# Editing a minibinder against an SCP-2 family protein

A phenylalanine on one of the target's helices is the most distinctive residue of this site, which mixes leucines and methionines with glutamines, threonines and a proline-rich loop. The target is an SCP-2 sterol transfer family protein from Acidimicrobiales, possibly just one domain of it.

Target sequence: MLASSAAWGRAEPIERPDMAHEFFSDDWIAAVESMRDEAPEPNDVVKDVVINLVVTDTPFGERHAHLAGGLLEQGLDDGAPTTMTMPYDAARLLFIDQDQQATTQAFLTGRIKVTGDMMVLMKLQTAPPPTAEQAAFQERIKALTI

Starting minibinder, 74 residues: NENEPSFFIFSIKILKFLVKLMKVIKRIRKRASSDDGDSDKVEALIKILQKLAKEDPEKFEEFLEKIEEEVEED

The predicted pose of the binder on its target:
């Protein structure tokens, strides 16, 4: 037997308690990262889309991330052709609350800005809807987020 | 060493909708650039879109589709 000493070998794989964390806090990032092995695979259209995200006015300072393959990763990707810039509350509406009406208002009032190459975003028009596994994973992320 | 993959799924549905909005707004602003004084009309139309999107999201989506089709008139 080569499993050398895992803290547990027979228990459930759940590692952390059900604590909710503030969106984009260091604790939130760590909690989401601990779930990475459970993320479903992206579809073929979405997997090649990379979009930088700049979130301003967060409680933790300006946060930088990028969307890659439908998933959020830390930091800007220098090769990404497109950047979305928005304040903290608008990012929450778009990514956590998934509130289309409120997100539309944020965009129409200029709080969500898109710069760079728009053709990357137009690829998303051909993407299939998320699978049930992808939707369930997003709900778990939403449940971790305050 | 342990370069791990991405962390979570975002809503493609809303991003696809925002792409439609961006296309419509770009066409409206492009037309206004060719006509002096149309900046006030663009602002007024954006306010109408804001109100419609808040009050009737289904009609808002229909309106966006009609505007996108009609921008090609001539």
């Amino acid at each position: 037997m080569l499993a050398s000493s895992a803290a547990w070998g027979r228990a459930e794989p759940i590692e952390r308690p059900d604590m909710a964390h503030e969106f984009f806090s260091d604790d939130w990032i760590a909690a989401v990262e601990s779930m990475r092995d459970e993320a479903p695979e992206p579809n073929d259209v979405v997997k090649d889309v990379v979009i930088n995200l700049v979130v301003t006015d967060t409680p933790f300072g300006e946060r930088h991330a990028h969307l890659a393959g439908g998933l959020l990763e830390q930091g800007l990707d220098d090769g990404a052709p497109t950047t979305m810039t928005m304040p903290y509350d608008a990012a929450r509406l778009l990514f956590i609350d998934q509130d289309q009406q409120a997100t539309t208002q944020a965009f129409l009032t200029g709080r969500i800005k898109v710069t760079g190459d728009m053709m990357v975003l137009m690829k998303l028009q051909t993407a299939p809807p998320p699978t049930a596994e992808q939707a369930a994973f997003q709900e778990r992320i939403k449940a971790l987020t305050i | 060493n342990e370069n791990e993959p991405s962390f979570f799924i975002f809503s493609i549905k809303i991003l696809k909708f925002l792409v439609k909005l961006m296309k419509v707004i770009k066409r409206i602003r492009k037309r206004a650039s060719s006509d002096d004084g149309d900046s006030d009309k663009v602002e007024a139309l954006i306010k109408i879109l804001q109100k419609l999107a808040k009050e009737d999201p289904e009609k808002f989506e229909e309106f966006l589709e009609k505007i996108e089709e009609e921008v090609e008139e001539d």

All structures and binding changes here were computed, and none was measured in the lab. Each step edited the binder that was best so far, called the reference. The first reference was the starting design, which the prediction could not place on the target with confidence.

## 1. E4D + I14F + L18A

For the E4D + I14F + L18A variant, binding was expected to be weaker than the reference's. The edits shortened an acid in the binder's opening loop and, on helix 1, enlarged one hydrophobic side chain while trimming another. Neither design had a reliable placement, so contacts could not explain the loss. The edits were dropped.

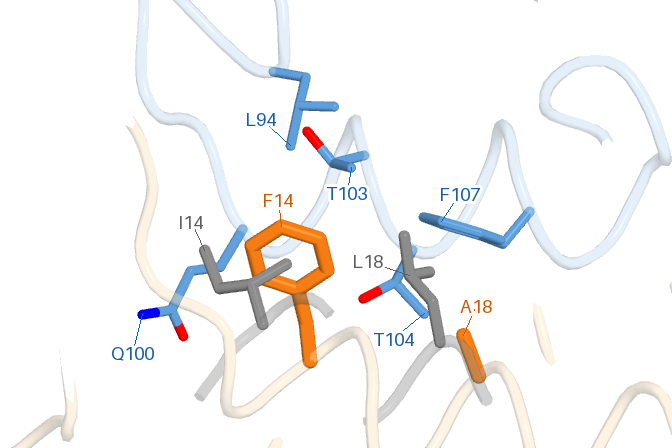
I14F and L18A near the target's Leu94, Thr103 and Phe107, with old side chains in gray, new ones in orange and target residues in blue. Here and below, any dashes link polar atoms that lie close in one sampled model; the text goes by what most predictions agree on, which may be fewer bonds.

## 2. F17L + L21R + I46A

F17L + L21R + I46A weakened predicted binding. A charge replaced a leucine on binder helix 1, a nearby ring became a leucine, and helix 2 lost an isoleucine. Reduced hydrophobic surface may have mattered, but the binding geometry was still uncertain. The starting design remained the reference.

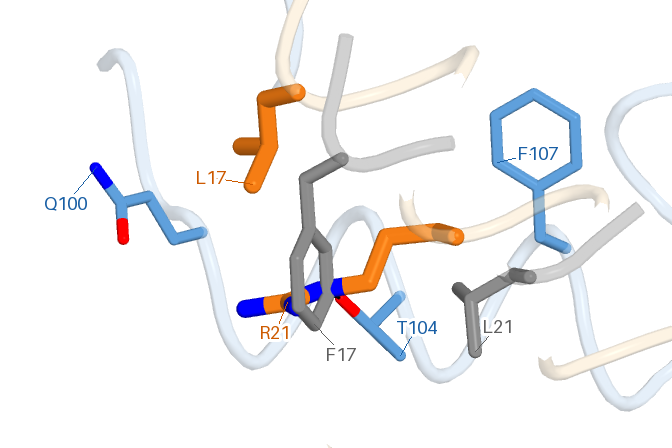
L21R and F17L with the target's Gln100, Thr104 and Phe107.

## 3. K13E + K26E + Q50R

K13E + K26E + Q50R was predicted to be favorable, and the binder now docked convincingly. On its helix 1, Glu13 lay against the target's Pro130, while Glu26 found no lasting partner. On helix 2, Arg50 hydrogen-bonded through its backbone to the target's Gln105 and rested on Leu108 and Thr109. Arginine's long stem suits such packing, though no edit was isolated. All three entered the reference.

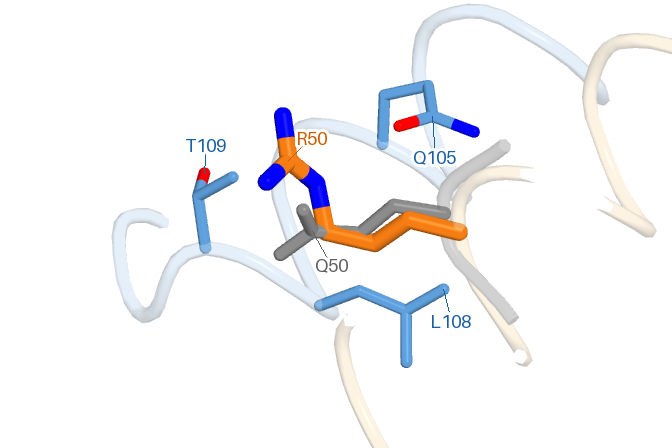
Q50R with the target's Gln105, Leu108 and Thr109.

## 4. F8L + L18F + K23M

F8L + L18F + K23M was flagged for a predicted affinity loss, and its placement became unreliable. In the reference, the binder's loop residue Phe8 had sat among hydrophobic target residues including Trp28, Leu72 and Phe137. On helix 1, Leu18 had met the target's Thr103 and Phe107, and Lys23 its Met122. Underfilling the first patch or crowding the second could have been responsible. The variant was set aside.

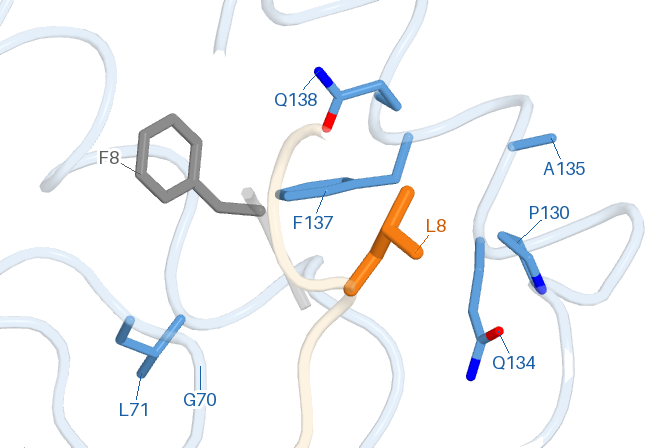
F8L shown against the target's Leu71, Gln134, Phe137 and Gln138.

## 5. L15W

Relative to the reference, L15W made the modelled interaction weaker and left no dependable binding geometry. Leu15, on binder helix 1, had nestled against the target's Met84, Leu94 and Leu124. Tryptophan is also hydrophobic, but its rigid double ring was probably too large for that space. Leucine stayed.

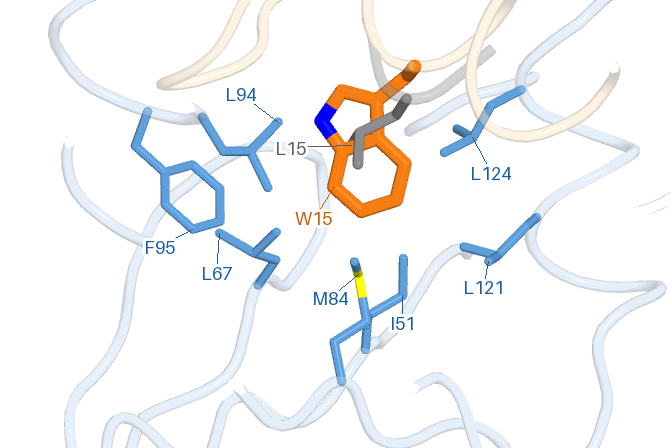
L15W with the target's Met84, Leu94, Leu121 and Leu124.

## 6. I9A

For the I9A variant, the interface was predicted to bind about as well as before. The binder's loop residue Ile9 had only grazed the target, around Leu72 and Phe95, whereas alanine settled against the target's Gln134. Neighboring loop residues both gained and lost contacts, suggesting an adaptable segment with little need for bulk here. The edit was not kept.

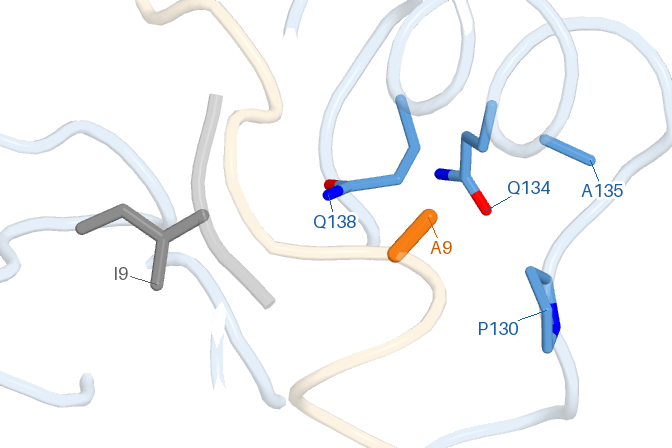
I9A with the target's Pro130, Gln134 and Gln138.

## 7. I12Q

For the I12Q variant, binding was expected to be on par with the reference's. Near the beginning of binder helix 1, isoleucine had brushed the target's Ala127. Glutamine hydrogen-bonded to the backbone of the target's Pro128 and leaned on Pro130, while binder Phe7 left the target's Gly70. The new bond may only have replaced one with water. The reference was unchanged.

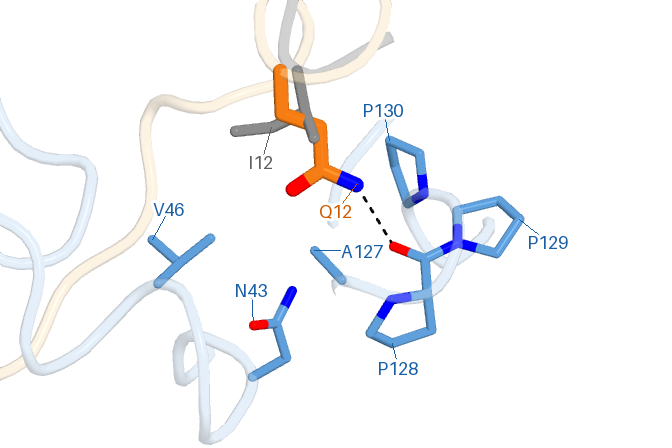
I12Q with the target's Ala127, Pro128 and Pro130.

## 8. I12Q + K23Y + A53L

I12Q + K23Y + A53L improved predicted binding. Binder Gln12 bonded to the target's Asn43 as well as the Pro128 backbone, and Tyr23 took over lysine's contact with the target's Met122. On helix 2, Leu53 packed against the target's Gln101, Thr104 and Gln105, which alanine had scarcely reached. Its backbone also bonded to Gln101, in place of binder Lys54's.

Since I12Q alone had been neutral, the gain probably required one or both of the larger side chains at 23 and 53. All three edits were carried forward.

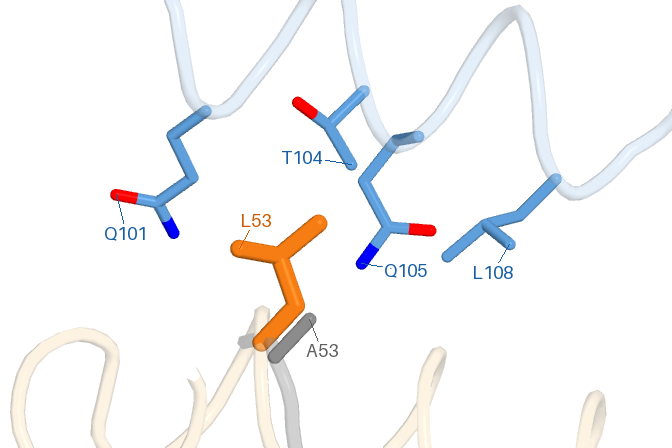
A53L with the target's Gln101, Thr104, Gln105 and Leu108.

## 9. E13I + V19I + K20E

E13I + V19I + K20E was computed to be strongly unfavorable. On binder helix 1, position 13 gave up the target's Pro130 and merely skimmed Gln100. Ile19 kept valine's partners, the target's Leu121 and Met122, and added Gln125, which position 20 grazed with either charge. Binder Phe10 lost a backbone bond to the target's Gln138. These modest shifts did not explain so large a drop, and the edits were discarded.

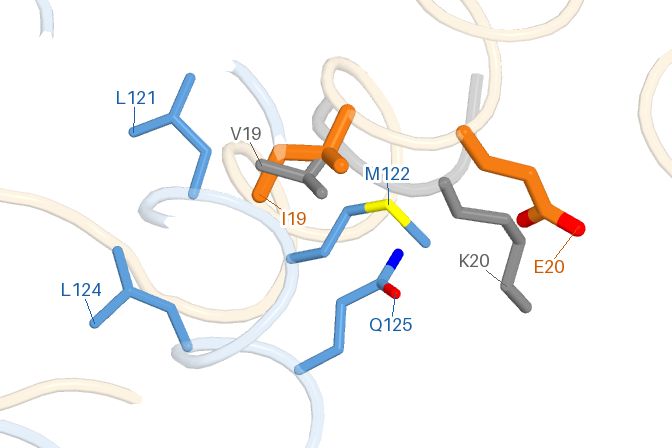
V19I and K20E with the target's Leu121, Met122 and Gln125.

## 10. S11A + E13D + E61I

S11A + E13D + E61I drew a flag for lower predicted affinity. Alanine in the binder's loop touched the target's Leu94 and Phe95 but lacked serine's hydrogen bond to the Leu94 backbone. The shorter Asp13 hardly reached the target's Pro130, and on helix 3, Ile61 forfeited glutamate's bond to the target's Gln100. Losing these polar links plausibly outweighed the new packing. None of the edits was kept.

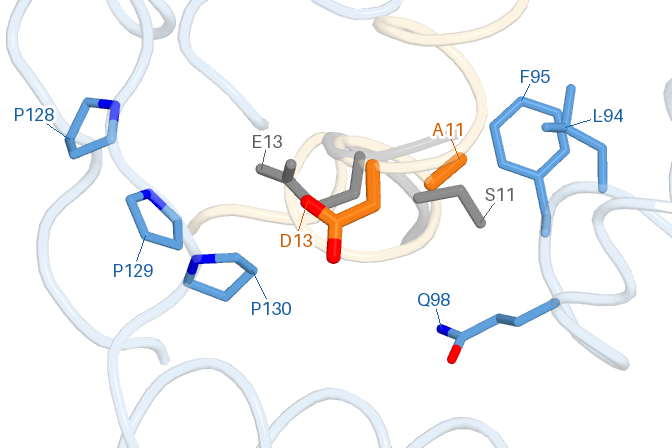
S11A and E13D with the target's Leu94, Phe95 and Pro130.

## 11. K54D

Relative to the reference, K54D made the predicted interaction neither stronger nor weaker. Either side chain, on binder helix 2, made only glancing contact with the target's Gln101 and Gln105, which may be why reversing the charge mattered so little. Elsewhere, binder Glu4 approached the like-charged Glu73 of the target. Lysine was retained.

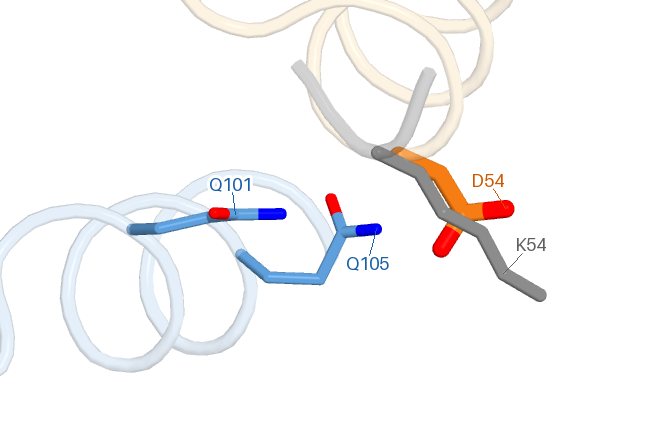
K54D with the target's Gln101 and Gln105.

## 12. F17L

For the F17L variant, the interface was predicted to bind better. Leucine on binder helix 1 met the same target residues as phenylalanine, Gln100 and Thr104, while contacts in the opening loop rearranged. A smaller side chain may have fitted this polar surface more easily, though the contacts did not establish that. F17L joined the reference, showing that its failure within a group in step 2 had not ruled it out.

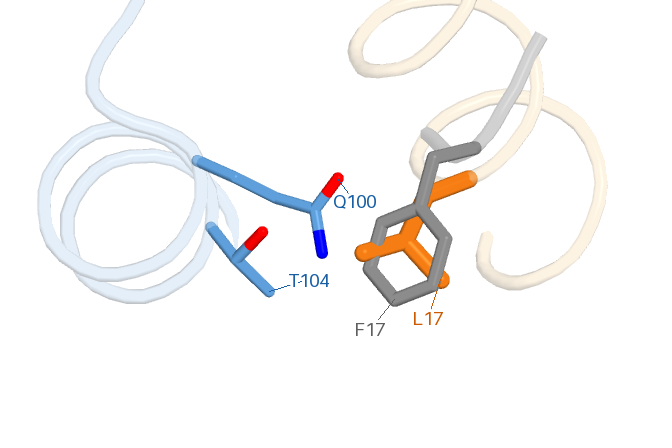
F17L with the target's Gln100 and Thr104.

## 13. S11M + Y23R + L53F

For the S11M + Y23R + L53F variant, binding was expected to be far weaker than the reference's, and the docking became uncertain. The edits removed the binder hydroxyl that bonded to the target's Leu94, replaced the ring beside its Met122 with a charge, and put more bulk against its Gln101, Thr104 and Gln105. Any of these could have disrupted the fit. The reference stood.

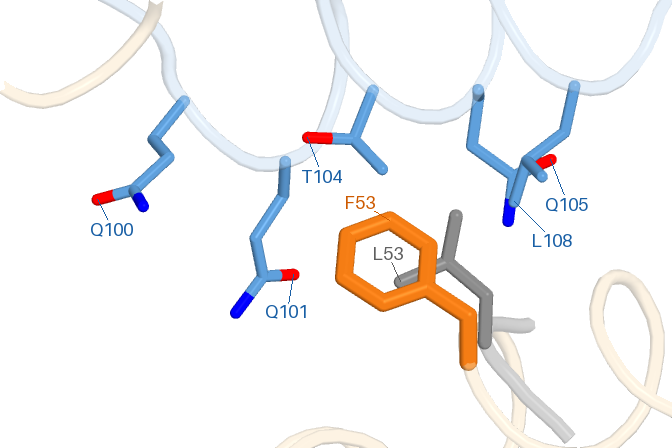
L53F with the target's Gln101, Thr104 and Gln105.

## 14. E13Y + Y23V + K54N

E13Y + Y23V + K54N weakened modelled binding. Binder positions 13 and 54 remained marginal, beside the target's Gln100 and its Gln101 and Gln105, respectively. Val23 no longer held the target's Met122, probably being too short, and binder Ser11 lost its bond to the target's Leu94 backbone. Those losses offered a likely explanation, and the variant was dropped.

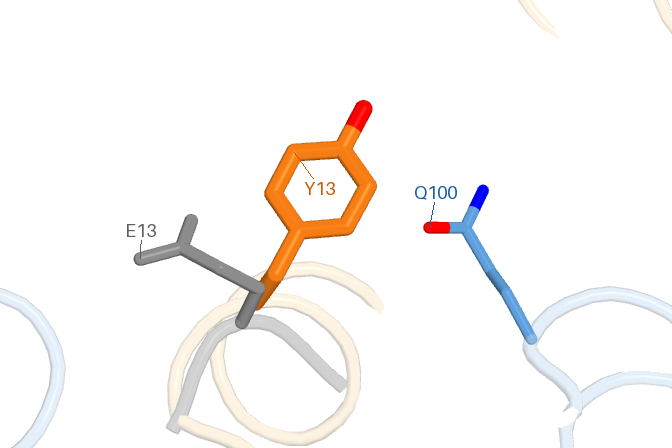
E13Y with the target's Gln100.

## 15. M22A

M22A was favorable in the prediction. Alanine on binder helix 1 kept methionine's contacts with the target's Phe107, Val114 and Met118. Nearby, binder Lys20, Ile25 and Glu26 gained contacts with the target's Gln125, Phe107 and Met118, respectively, although Leu15 slipped off the target's Leu94 and some loop packing was lost. Removing bulk probably let the helix sit closer. The edit was adopted.

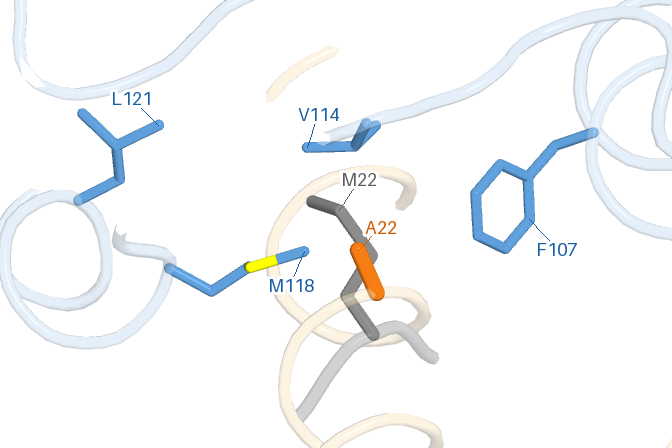
M22A with the target's Phe107, Val114 and Met118.

## 16. F10G + L18I + I67L

F10G + L18I + I67L was flagged for a predicted affinity gain. In the binder's loop, Phe10 had made only slight contacts, whereas glycine, perhaps through its flexibility, formed a backbone bond to the target's Gln98. Binder Ile18 kept the target's Phe107 but released Leu94, which binder Leu15 regained. Position 67, on helix 3, had no persistent target contact in either form. The edits were kept together, with their separate shares unknown.

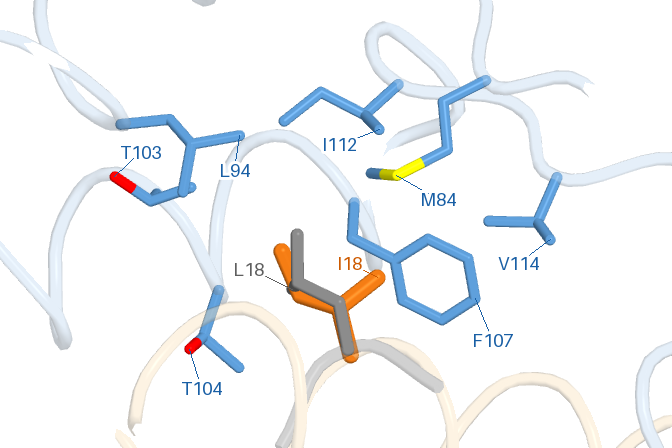
L18I with the target's Leu94, Thr103 and Phe107.

## The resulting design

Step 16 gave the best design overall, with a confidently modelled interface and far better predicted binding than the start. It carried F10G, I12Q, K13E, F17L, L18I, M22A, K23Y, K26E, Q50R, A53L and I67L.

Final sequence: NENEPSFFIGSQEILKLIVKLAYVIERIRKRASSDDGDSDKVEALIKILRKLLKEDPEKFEEFLEKLEEEVEED

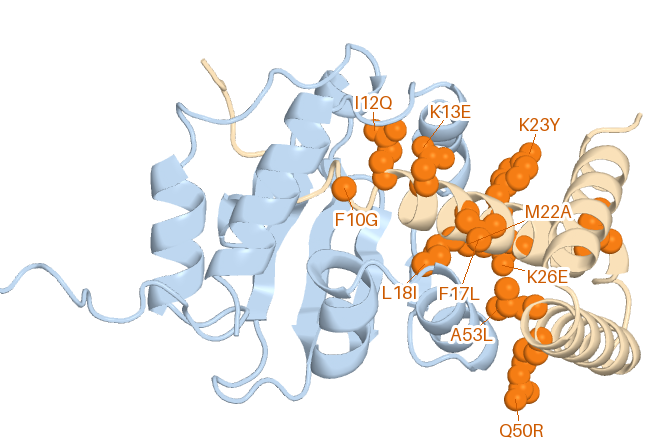
The final complex, with the target pale blue, the binder pale orange and side chains that differ from the start as orange spheres.

## What the predictions favor

The predictions favored a binder helix with modestly sized hydrophobic side chains: Leu15 against the target's Met84 and Leu94, Ile18, Leu21 and Ala22 around its Phe107, and Val19 against its Leu121 and Met122. Single edits supported leucine over tryptophan at 15, leucine over phenylalanine at 17, and alanine over methionine at 22.

Larger side chains appeared useful at the flanks, although that evidence came from contacts and grouped edits. Binder Tyr23 covered the target's Met118, Met119 and Met122, and Phe7 met its Phe23, Trp28, Leu72 and Phe95. On helix 2, Ile46, Leu49 and Arg50 gathered around the target's Leu108, with Leu53 against its Gln101, Thr104 and Gln105. Binder Ser11, Gln12 and Lys16 supplied hydrogen bonds to the target's backbone, and Gly10 bonded to its Gln98.

Binder positions 9 and 54 tolerated the single edits tried, and Glu4 remained close to the target's Glu73, a possible repulsion. The predictions argued against excess bulk at 15, 17 and 22 and, more tentatively, against losing the hydroxyl at 11 or the ring at 23.